Client: A loop tyrosine stands out at the site on my target, a YdhG-like domain-containing protein from Microbacteriaceae.

The target is: MPDQTETFSADERKAMKTRAAELKKRENGDAEVRKIIDVMTDEEQAIALRIHEAILEQVPQLQPKLRYGQPAYYLDGTVLCFFMAASKYKTASSIFGFDDATRVRDGDMWPSSYAIQNLSTADEKRLLDLVKRAAG

My starting 64-residue minibinder is: MEEKIEILKKAFDENFPEFVEEIREFIDKLGGNATPEQKKSIVEKKVRSFLRPLLILANALLQS

In silico complex, binder last:
Amino acid sequence: MPDQTETFSADERKAMKTRAAELKKRENGDAEVRKIIDVMTDEEQAIALRIHEAILEQVPQLQPKLRYGQPAYYLDGTVLCFFMAASKYKTASSIFGFDDATRVRDGDMWPSSYAIQNLSTADEKRLLDLVKRAAG
Amino acid sequence: MEEKIEILKKAFDENFPEFVEEIREFIDKLGGNATPEQKKSIVEKKVRSFLRPLLILANALLQS
């Protein structure tokens, strides 16, 4: 079988190199975010990791990155949503927020952030539906 | 109350220098590829985004 690169045009090879760099950047951000999740409390890890993995799987256009030393998810270089661990900020619950809440608008009202004590499968689905909507 | 205010101050102080460098680098990258109006709009959005977590944190801390 011929080398895969020999069946592609120069333009196709450039696109493949660009995509490979983007995937590497995504892998690096994934690793950075996971390191921070690992130092959260057990309860926070359970919530943050489920959200993190669900976003990476269901919203592949988002890039994970640390912001404020906490998990954040970027669309085309602009932060879309983020997680704030309760233990870091001494809040009653962890928080999942949207940078521009109008992206999750539903008529004349919209959420700006969620306080999360626990994350059921139904809650996870609702949250991911909002993240998908915000991402467009 | 005083402890909650200090949490807010710490979050700002720890993250503001990195934000300033991010803005400086972003403006440098834009160069001649964007109009002054586009640069202003983007910078305003980035400032708003930087402050967003502080607003959410303030609401969560200062209401309790």

How do they meet?

Consultant: That tyrosine, Tyr68, touches both binder helices. Helix 2 supplies most of the interface, meeting the target's hydrophobic Phe82 and Met84, aromatic Tyr89, and charged Arg67 and Asp99. Every residue numbered above 64 here is the target's. All structures and binding outcomes are computed, not measured.

Client: Does L57F, in helix 2, leave binding increased, decreased or unchanged?

Consultant: Essentially unchanged, by prediction. Leu57 rests against the target's Tyr89, and phenylalanine also reaches Met84 and Thr91. Other contacts come and go, with binder Ile7 losing Tyr89, so the gains may be offset. The starting design remains the incumbent, the best so far.

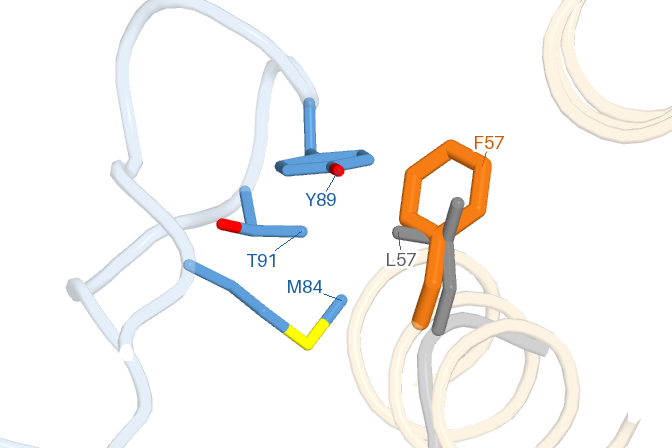
L57F beside Met84, Tyr89 and Thr91, with the old side chain gray, the new one orange and target residues blue. Here and below, any dashes link polar atoms that lie close in one sampled model; only those that persist from model to model count as bonds in the text.

Client: Would A11N, P53L and I56Y together be a step backward?

Consultant: No, the prediction is more like standing still. Asn11 meets the target's Tyr89, and Tyr56 hydrogen-bonds to the backbone of Phe98 and Ser112. But where Pro53 touches Arg67, Tyr68, Phe82 and Met84, leucine keeps only Tyr68. These effects may cancel, and the edits are dropped.

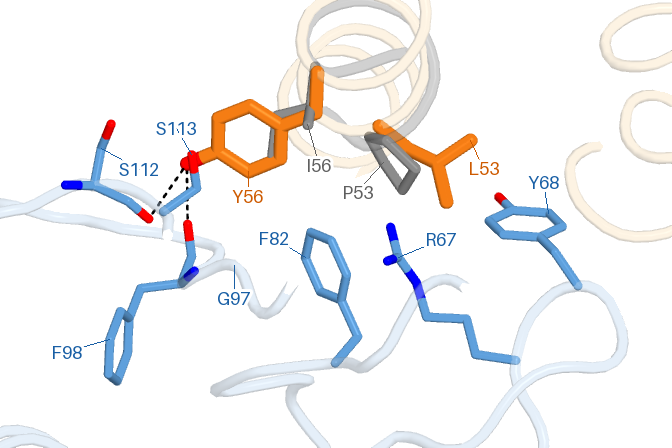
I56Y and P53L with target residues including Tyr68, Phe82, Phe98 and Ser112.

Client: If P53W were made, would you call the result a stronger or weaker binder?

Consultant: Far stronger, as modelled. In helix 2, tryptophan keeps proline's contacts with the target's Tyr68, Phe82 and Met84 and trades Arg67 for Tyr89. Binder Glu18 and Phe19 also engage Tyr68, although some hydrogen bonds go elsewhere. The broad indole probably fills this hydrophobic patch better, and replacing proline may steady the helix, though the leucine variant suggests that is not enough. This becomes the incumbent.

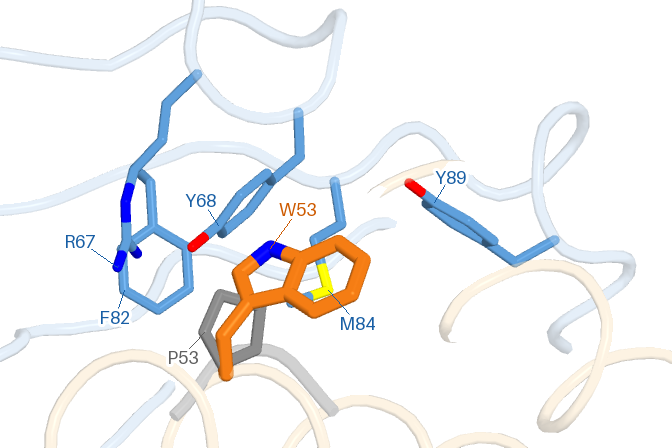
P53W among the target's Arg67, Tyr68, Phe82, Met84 and Tyr89.

Client: Does the R52N variant bind less or more avidly than the incumbent?

Consultant: About equally avidly, by prediction. Arg52 lies against the target's Asp99 and hydrogen-bonds to its backbone, while asparagine bonds to the backbone of Phe98 instead. A positive charge therefore seems dispensable here. The incumbent stays.

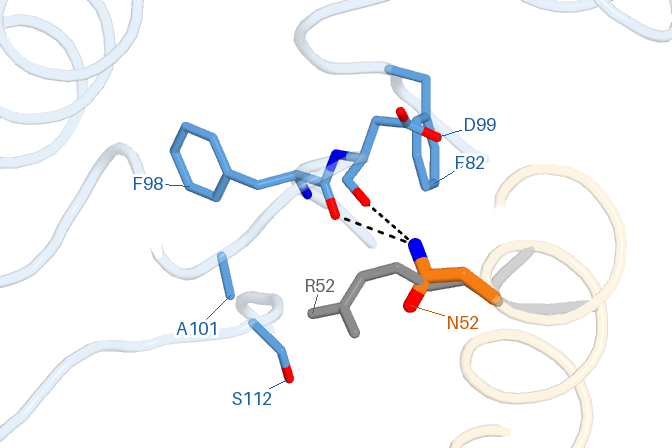
R52N near the target's Phe82, Phe98, Asp99 and Ser112.

Client: Classify the effect on binding when D13E, F19M and R52N come together.

Consultant: Increased, in the prediction, and all three enter the incumbent. Asn52 now hydrogen-bonds to the target backbone at both Phe98 and Asp99. In helix 1, Met19 only grazes Tyr68, which Phe19 leans on, and position 13 has no steady contact either way. Since R52N alone is neutral, the gain appears to need at least one companion edit, but the contacts don't say which.

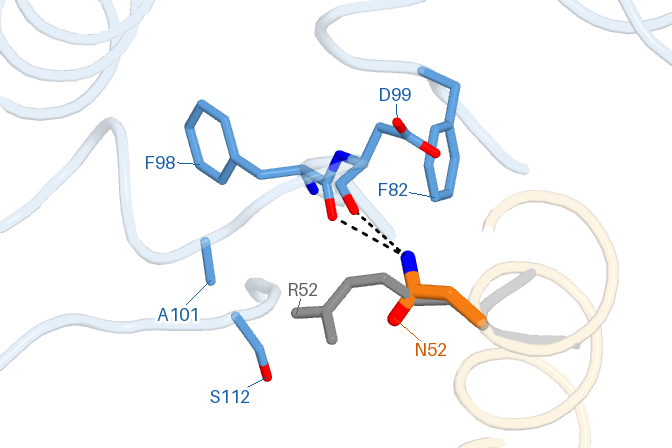
R52N in this variant, with the target's Phe98, Asp99, Ala101 and Ser112.

Client: Would W53Y be a step backward for this binder?

Consultant: Yes, predicted binding worsens. Tyrosine keeps the target's Tyr68, Met84 and Tyr89, even adding a hydrogen bond to Tyr89, but loses Phe82. Binder Ile56 also parts from Met84. Covering the hydrophobic patch seems worth more than the new polar bond, so Trp53 stays.

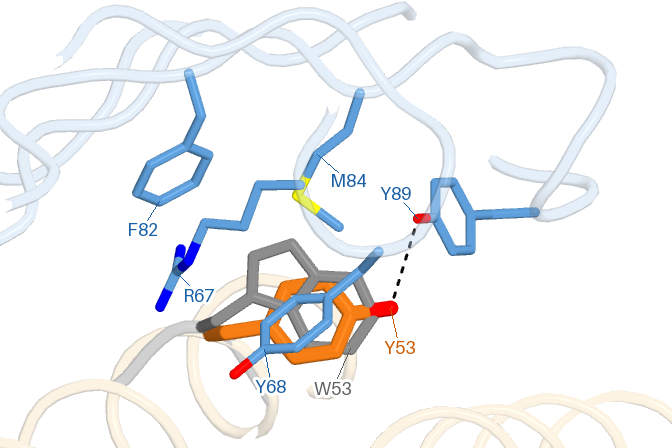
W53Y among the target's Arg67, Tyr68, Phe82, Met84 and Tyr89.

Client: With E18Y, R48S and N52A, is the binder stronger or weaker?

Consultant: Weaker, as computed. Tyr18 still touches the target's Tyr68 but lacks Glu18's hydrogen bond to its backbone. Alanine's methyl group cannot make Asn52's bonds to Phe98 and Asp99, and Ser48 gives up a faint contact with Asp99. The missing hydrogen bonds are a plausible cause, though no edit is isolated.

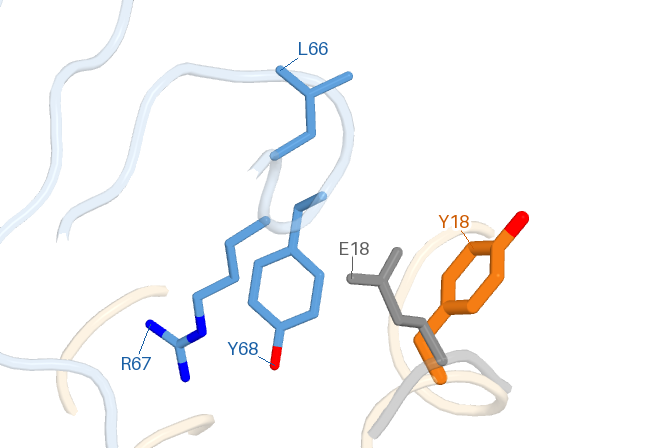
E18Y beside the target's Leu66, Arg67 and Tyr68.

Client: Does a variant with N15D, F26L and S49D bind less or more avidly?

Consultant: Far less avidly, the prediction says. Ser49 hydrogen-bonds to the target's Arg67 and Asp99, whereas Asp49 loses those bonds and puts a negative charge beside Asp99. Repulsion is a likely contributor. Asp15 keeps its contact with Tyr68 and Leu26 loses only marginal ones, but either may share the blame.

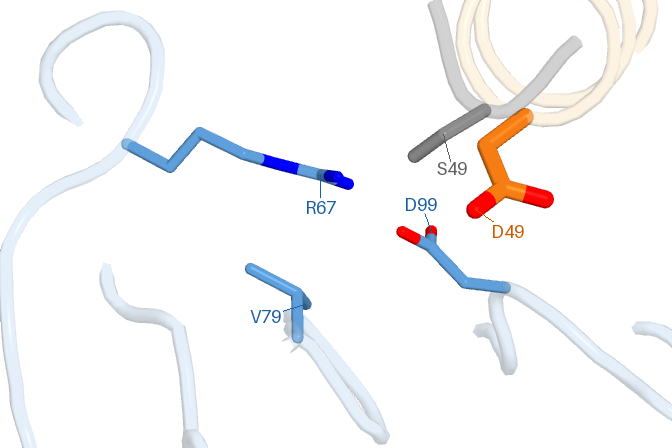
S49D with the target's Arg67, Val79 and Asp99.

Client: Is binding increased, decreased or unchanged by F26I alone?

Consultant: Decreased, as modelled. Phe26, in helix 1, just brushes the target's Gly77 and Thr78, and isoleucine makes no lasting contact. So small a change hardly explains the result; perhaps the ring supports the binder's own fold.

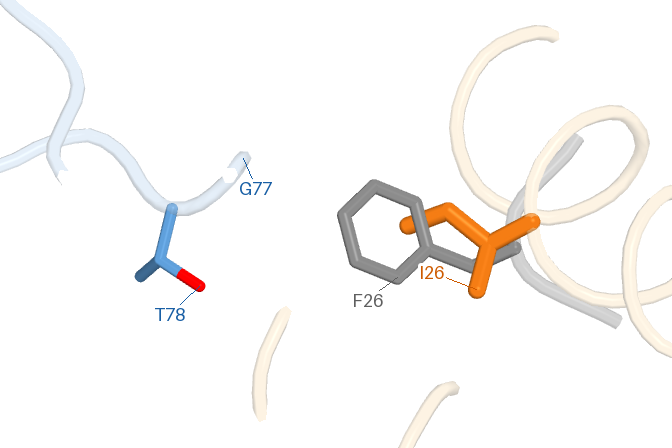
F26I near the target's Gly77 and Thr78.

Client: Would N52E set the binder back?

Consultant: Yes, binding is expected to worsen. Asparagine's amide can donate hydrogen bonds to the target backbone at Phe98 and Asp99. Glutamate loses those bonds and brings a like charge close to Asp99, which probably adds to the cost. Binder Glu3 also loses its salt bridge with Lys90.

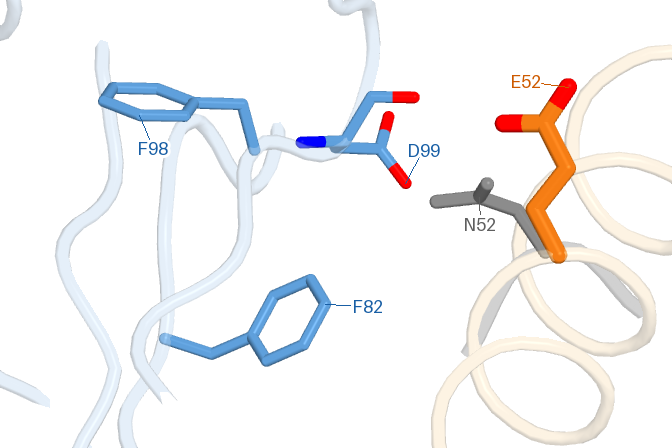
N52E beside the target's Phe82, Phe98 and Asp99.

Client: If E18L, N52D and A60Y were made, would the binder be stronger or weaker?

Consultant: Much weaker, by prediction. Leu18 and Asp52 lose the hydrogen bonds their predecessors make to the target backbone. Ala60 sits against Thr91 and Ile95, while tyrosine leaves Thr91, reaches Ala115 and bonds to Ser113. Those new contacts do not rescue the variant, and the tyrosine's own effect cannot be separated.

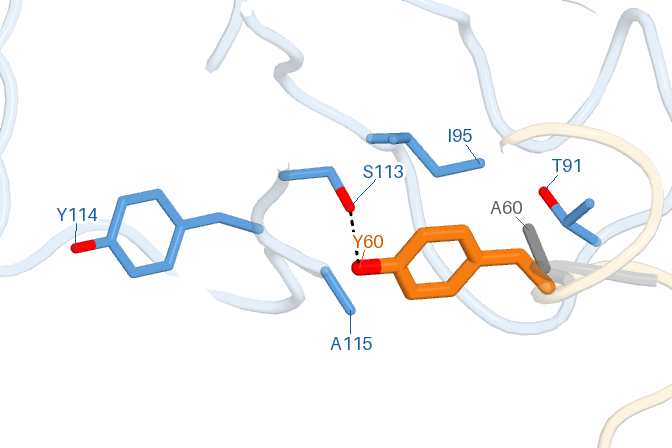
A60Y among the target's Thr91, Ile95, Ser113 and Ala115.

Client: How avidly does a variant with M19L, F50K and A60G bind, relative to the incumbent?

Consultant: Far less avidly, as computed. Without alanine's methyl, Gly60 scarcely reaches the target's Thr91 and Ile95, and glycine may loosen helix 2. Lys50 still meets Tyr68, but with a flexible, charged chain in place of an aromatic ring. Leu19, like methionine, only skims Tyr68. The loss could be shared among the edits.

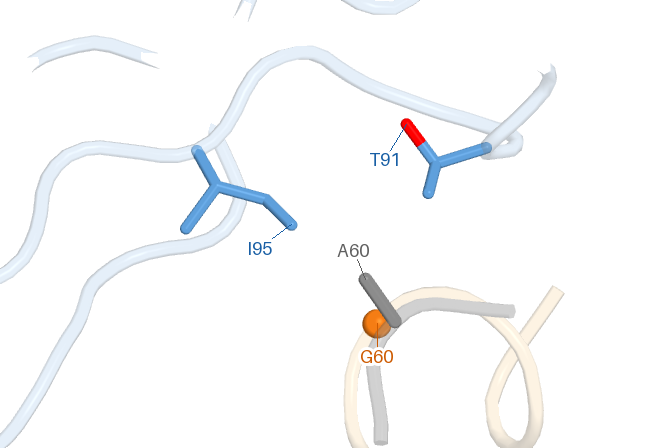
A60G beside the target's Thr91 and Ile95.

Client: How would you classify the effect of M19L, F26L and L61F?

Consultant: Predicted binding is greatly decreased. Phe61 touches the target's Thr91 as leucine does, position 19 stays peripheral, and Leu26 loses faint contacts. Elsewhere, binder Ile56 leaves Met84, and Ser64 loses its hydrogen bond to the backbone of Ala92. Helix 2 may sit less well, but the contacts explain the size of the drop poorly.

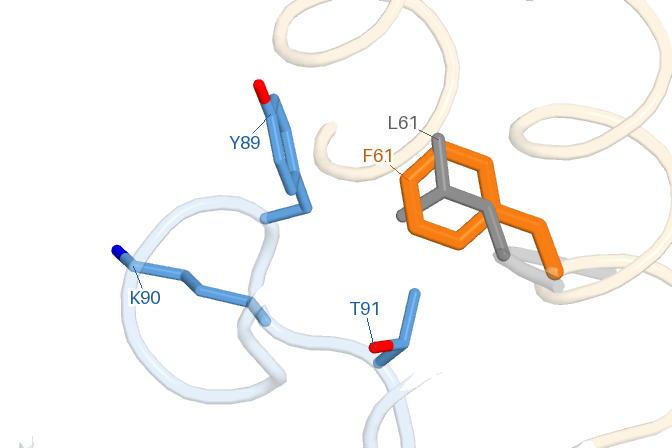
L61F near the target's Tyr89, Lys90 and Thr91.

Client: Would E18F, E22Q and L57F be a step backward?

Consultant: Yes, modelled binding worsens sharply. Phe18 loses glutamate's hydrogen bond and most of its contact with the target's Tyr68, and Gln22 no longer brushes Tyr74 and Gly77. Phe57 keeps leucine's partners, Met84 and Tyr89, but binder Ile56 and Ile7 respectively lose them, which may indicate crowding.

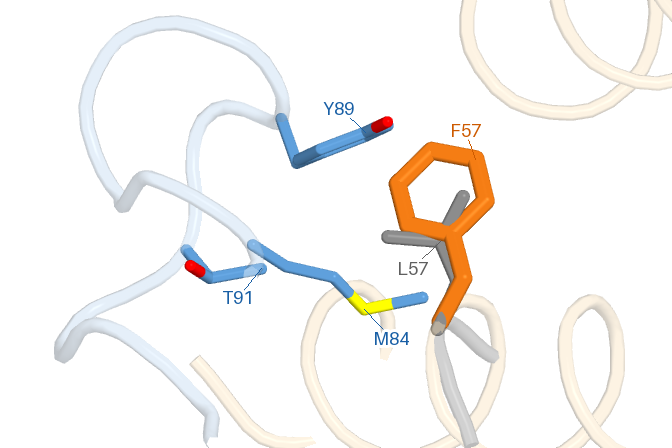
L57F in the combined variant, with the target's Met84, Tyr89 and Thr91.

Client: And with L57F alone on this incumbent, stronger or weaker?

Consultant: Far weaker, by prediction, so this edit could account for the previous loss. The ring again meets the target's Met84 and Tyr89, while binder Glu3, Ile7 and Leu61 part from Lys90, Tyr89 and Thr91, respectively. The same edit is neutral in the starting design. Plausibly Trp53, a helical turn away, now takes up the room that proline leaves free.

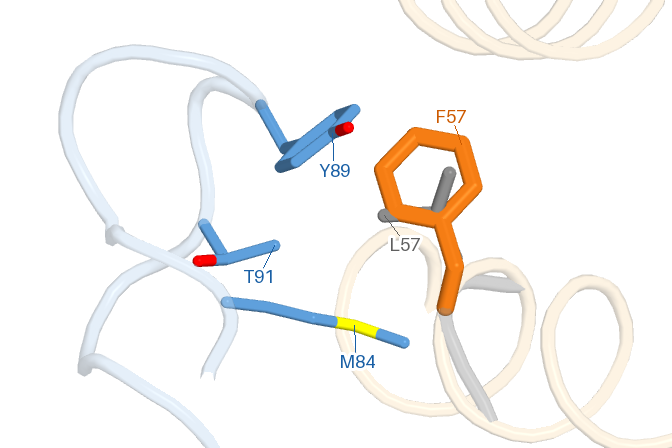
L57F alone, with the target's Met84, Tyr89 and Thr91.

Client: Does the M19W variant bind less or more avidly?

Consultant: About equally, as modelled. Tryptophan, like methionine, makes only glancing contact with the target's Tyr68, so extra bulk at this edge apparently finds nothing to fill. The incumbent keeps Met19.

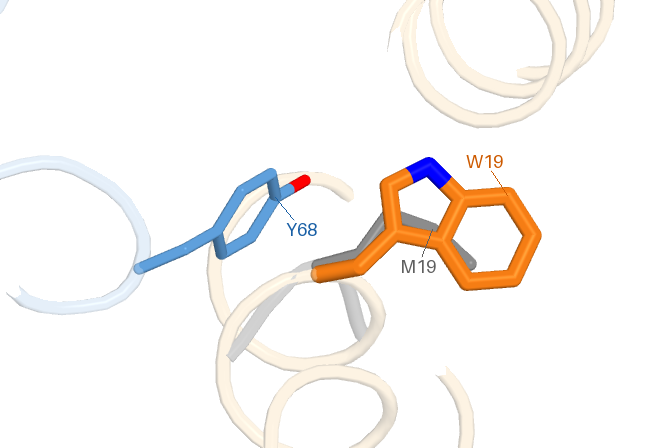
M19W near the target's Tyr68.

Client: Classify the effect of A11P on binding.

Consultant: Greatly decreased, in the prediction. Proline makes fuller contact with the target's Tyr89 than alanine does, but binder Ile7 loses Tyr89 and Glu3 loses its salt bridge to Lys90. Proline lacks the backbone NH that a helix relies on, so it probably distorts helix 1.

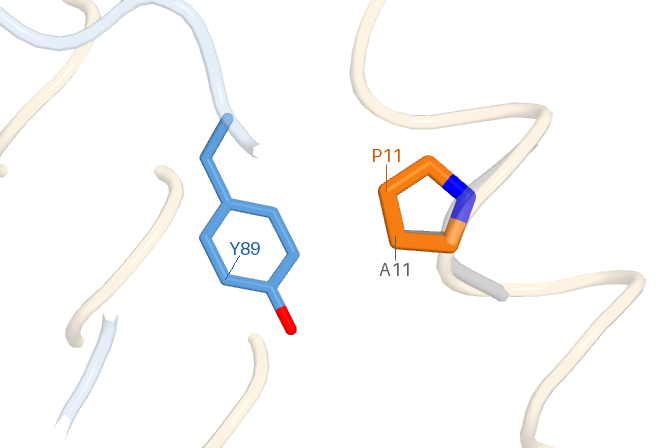
A11P beside the target's Tyr89.

Client: Would R48I be a step backward?

Consultant: No, predicted binding stays about level. Arg48, in helix 2, hardly reaches the target's Asp99, and isoleucine has no steady contact, so there seems little to lose. The incumbent stands.

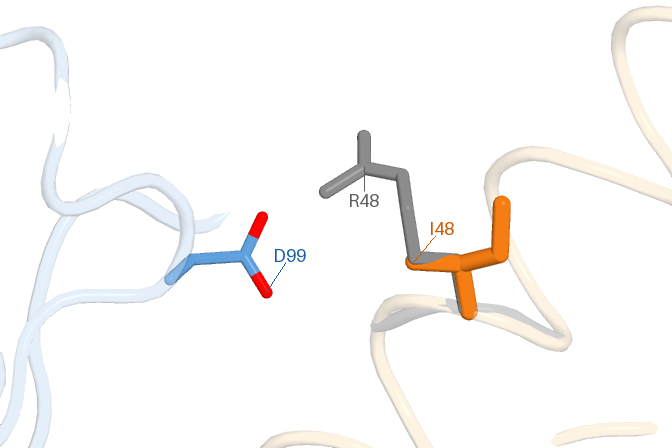
R48I near the target's Asp99.

Client: Which design is best overall?

Consultant: The one carrying D13E, F19M, R52N and P53W, which has a confidently modelled interface and is predicted to bind far better than the start.

Its sequence is: MEEKIEILKKAFEENFPEMVEEIREFIDKLGGNATPEQKKSIVEKKVRSFLNWLLILANALLQS

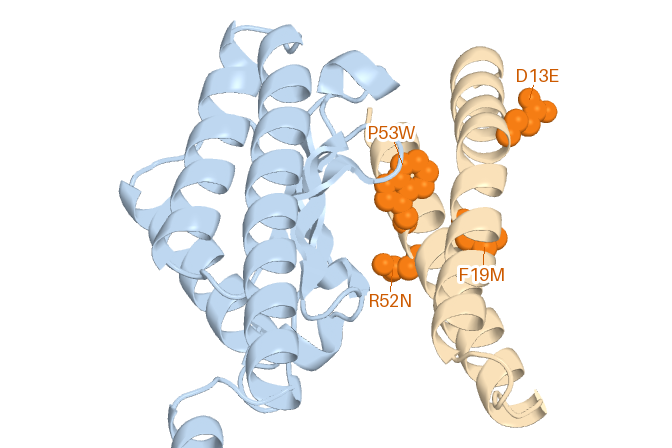
The final complex, with the target pale blue, the binder pale orange and side chains that differ from the start as orange spheres.

Client: What does this target want from a binder?

Consultant: Above all, the predictions favor tryptophan at binder position 53, spanning the target's Tyr68, Phe82, Met84 and Tyr89. Beside it they favor leucine over phenylalanine at 57, with aliphatic Ile56, Ala60 and Leu61 completing that face. The best design also has neutral hydrogen-bonding residues, Ser49 and Asn52, near the target's Asp99, with Glu18 and Phe50 at Tyr68, and Glu3 and Ile7 at Lys90. Of these, only position 52 is varied alone, and arginine serves there too.

The predictions argue against acidic side chains facing Asp99, proline within helix 1, and replacing binder Phe26 with a smaller aliphatic residue. Less certainly, they also disfavor glycine at 60 and losing Glu18's hydrogen bond to the target backbone.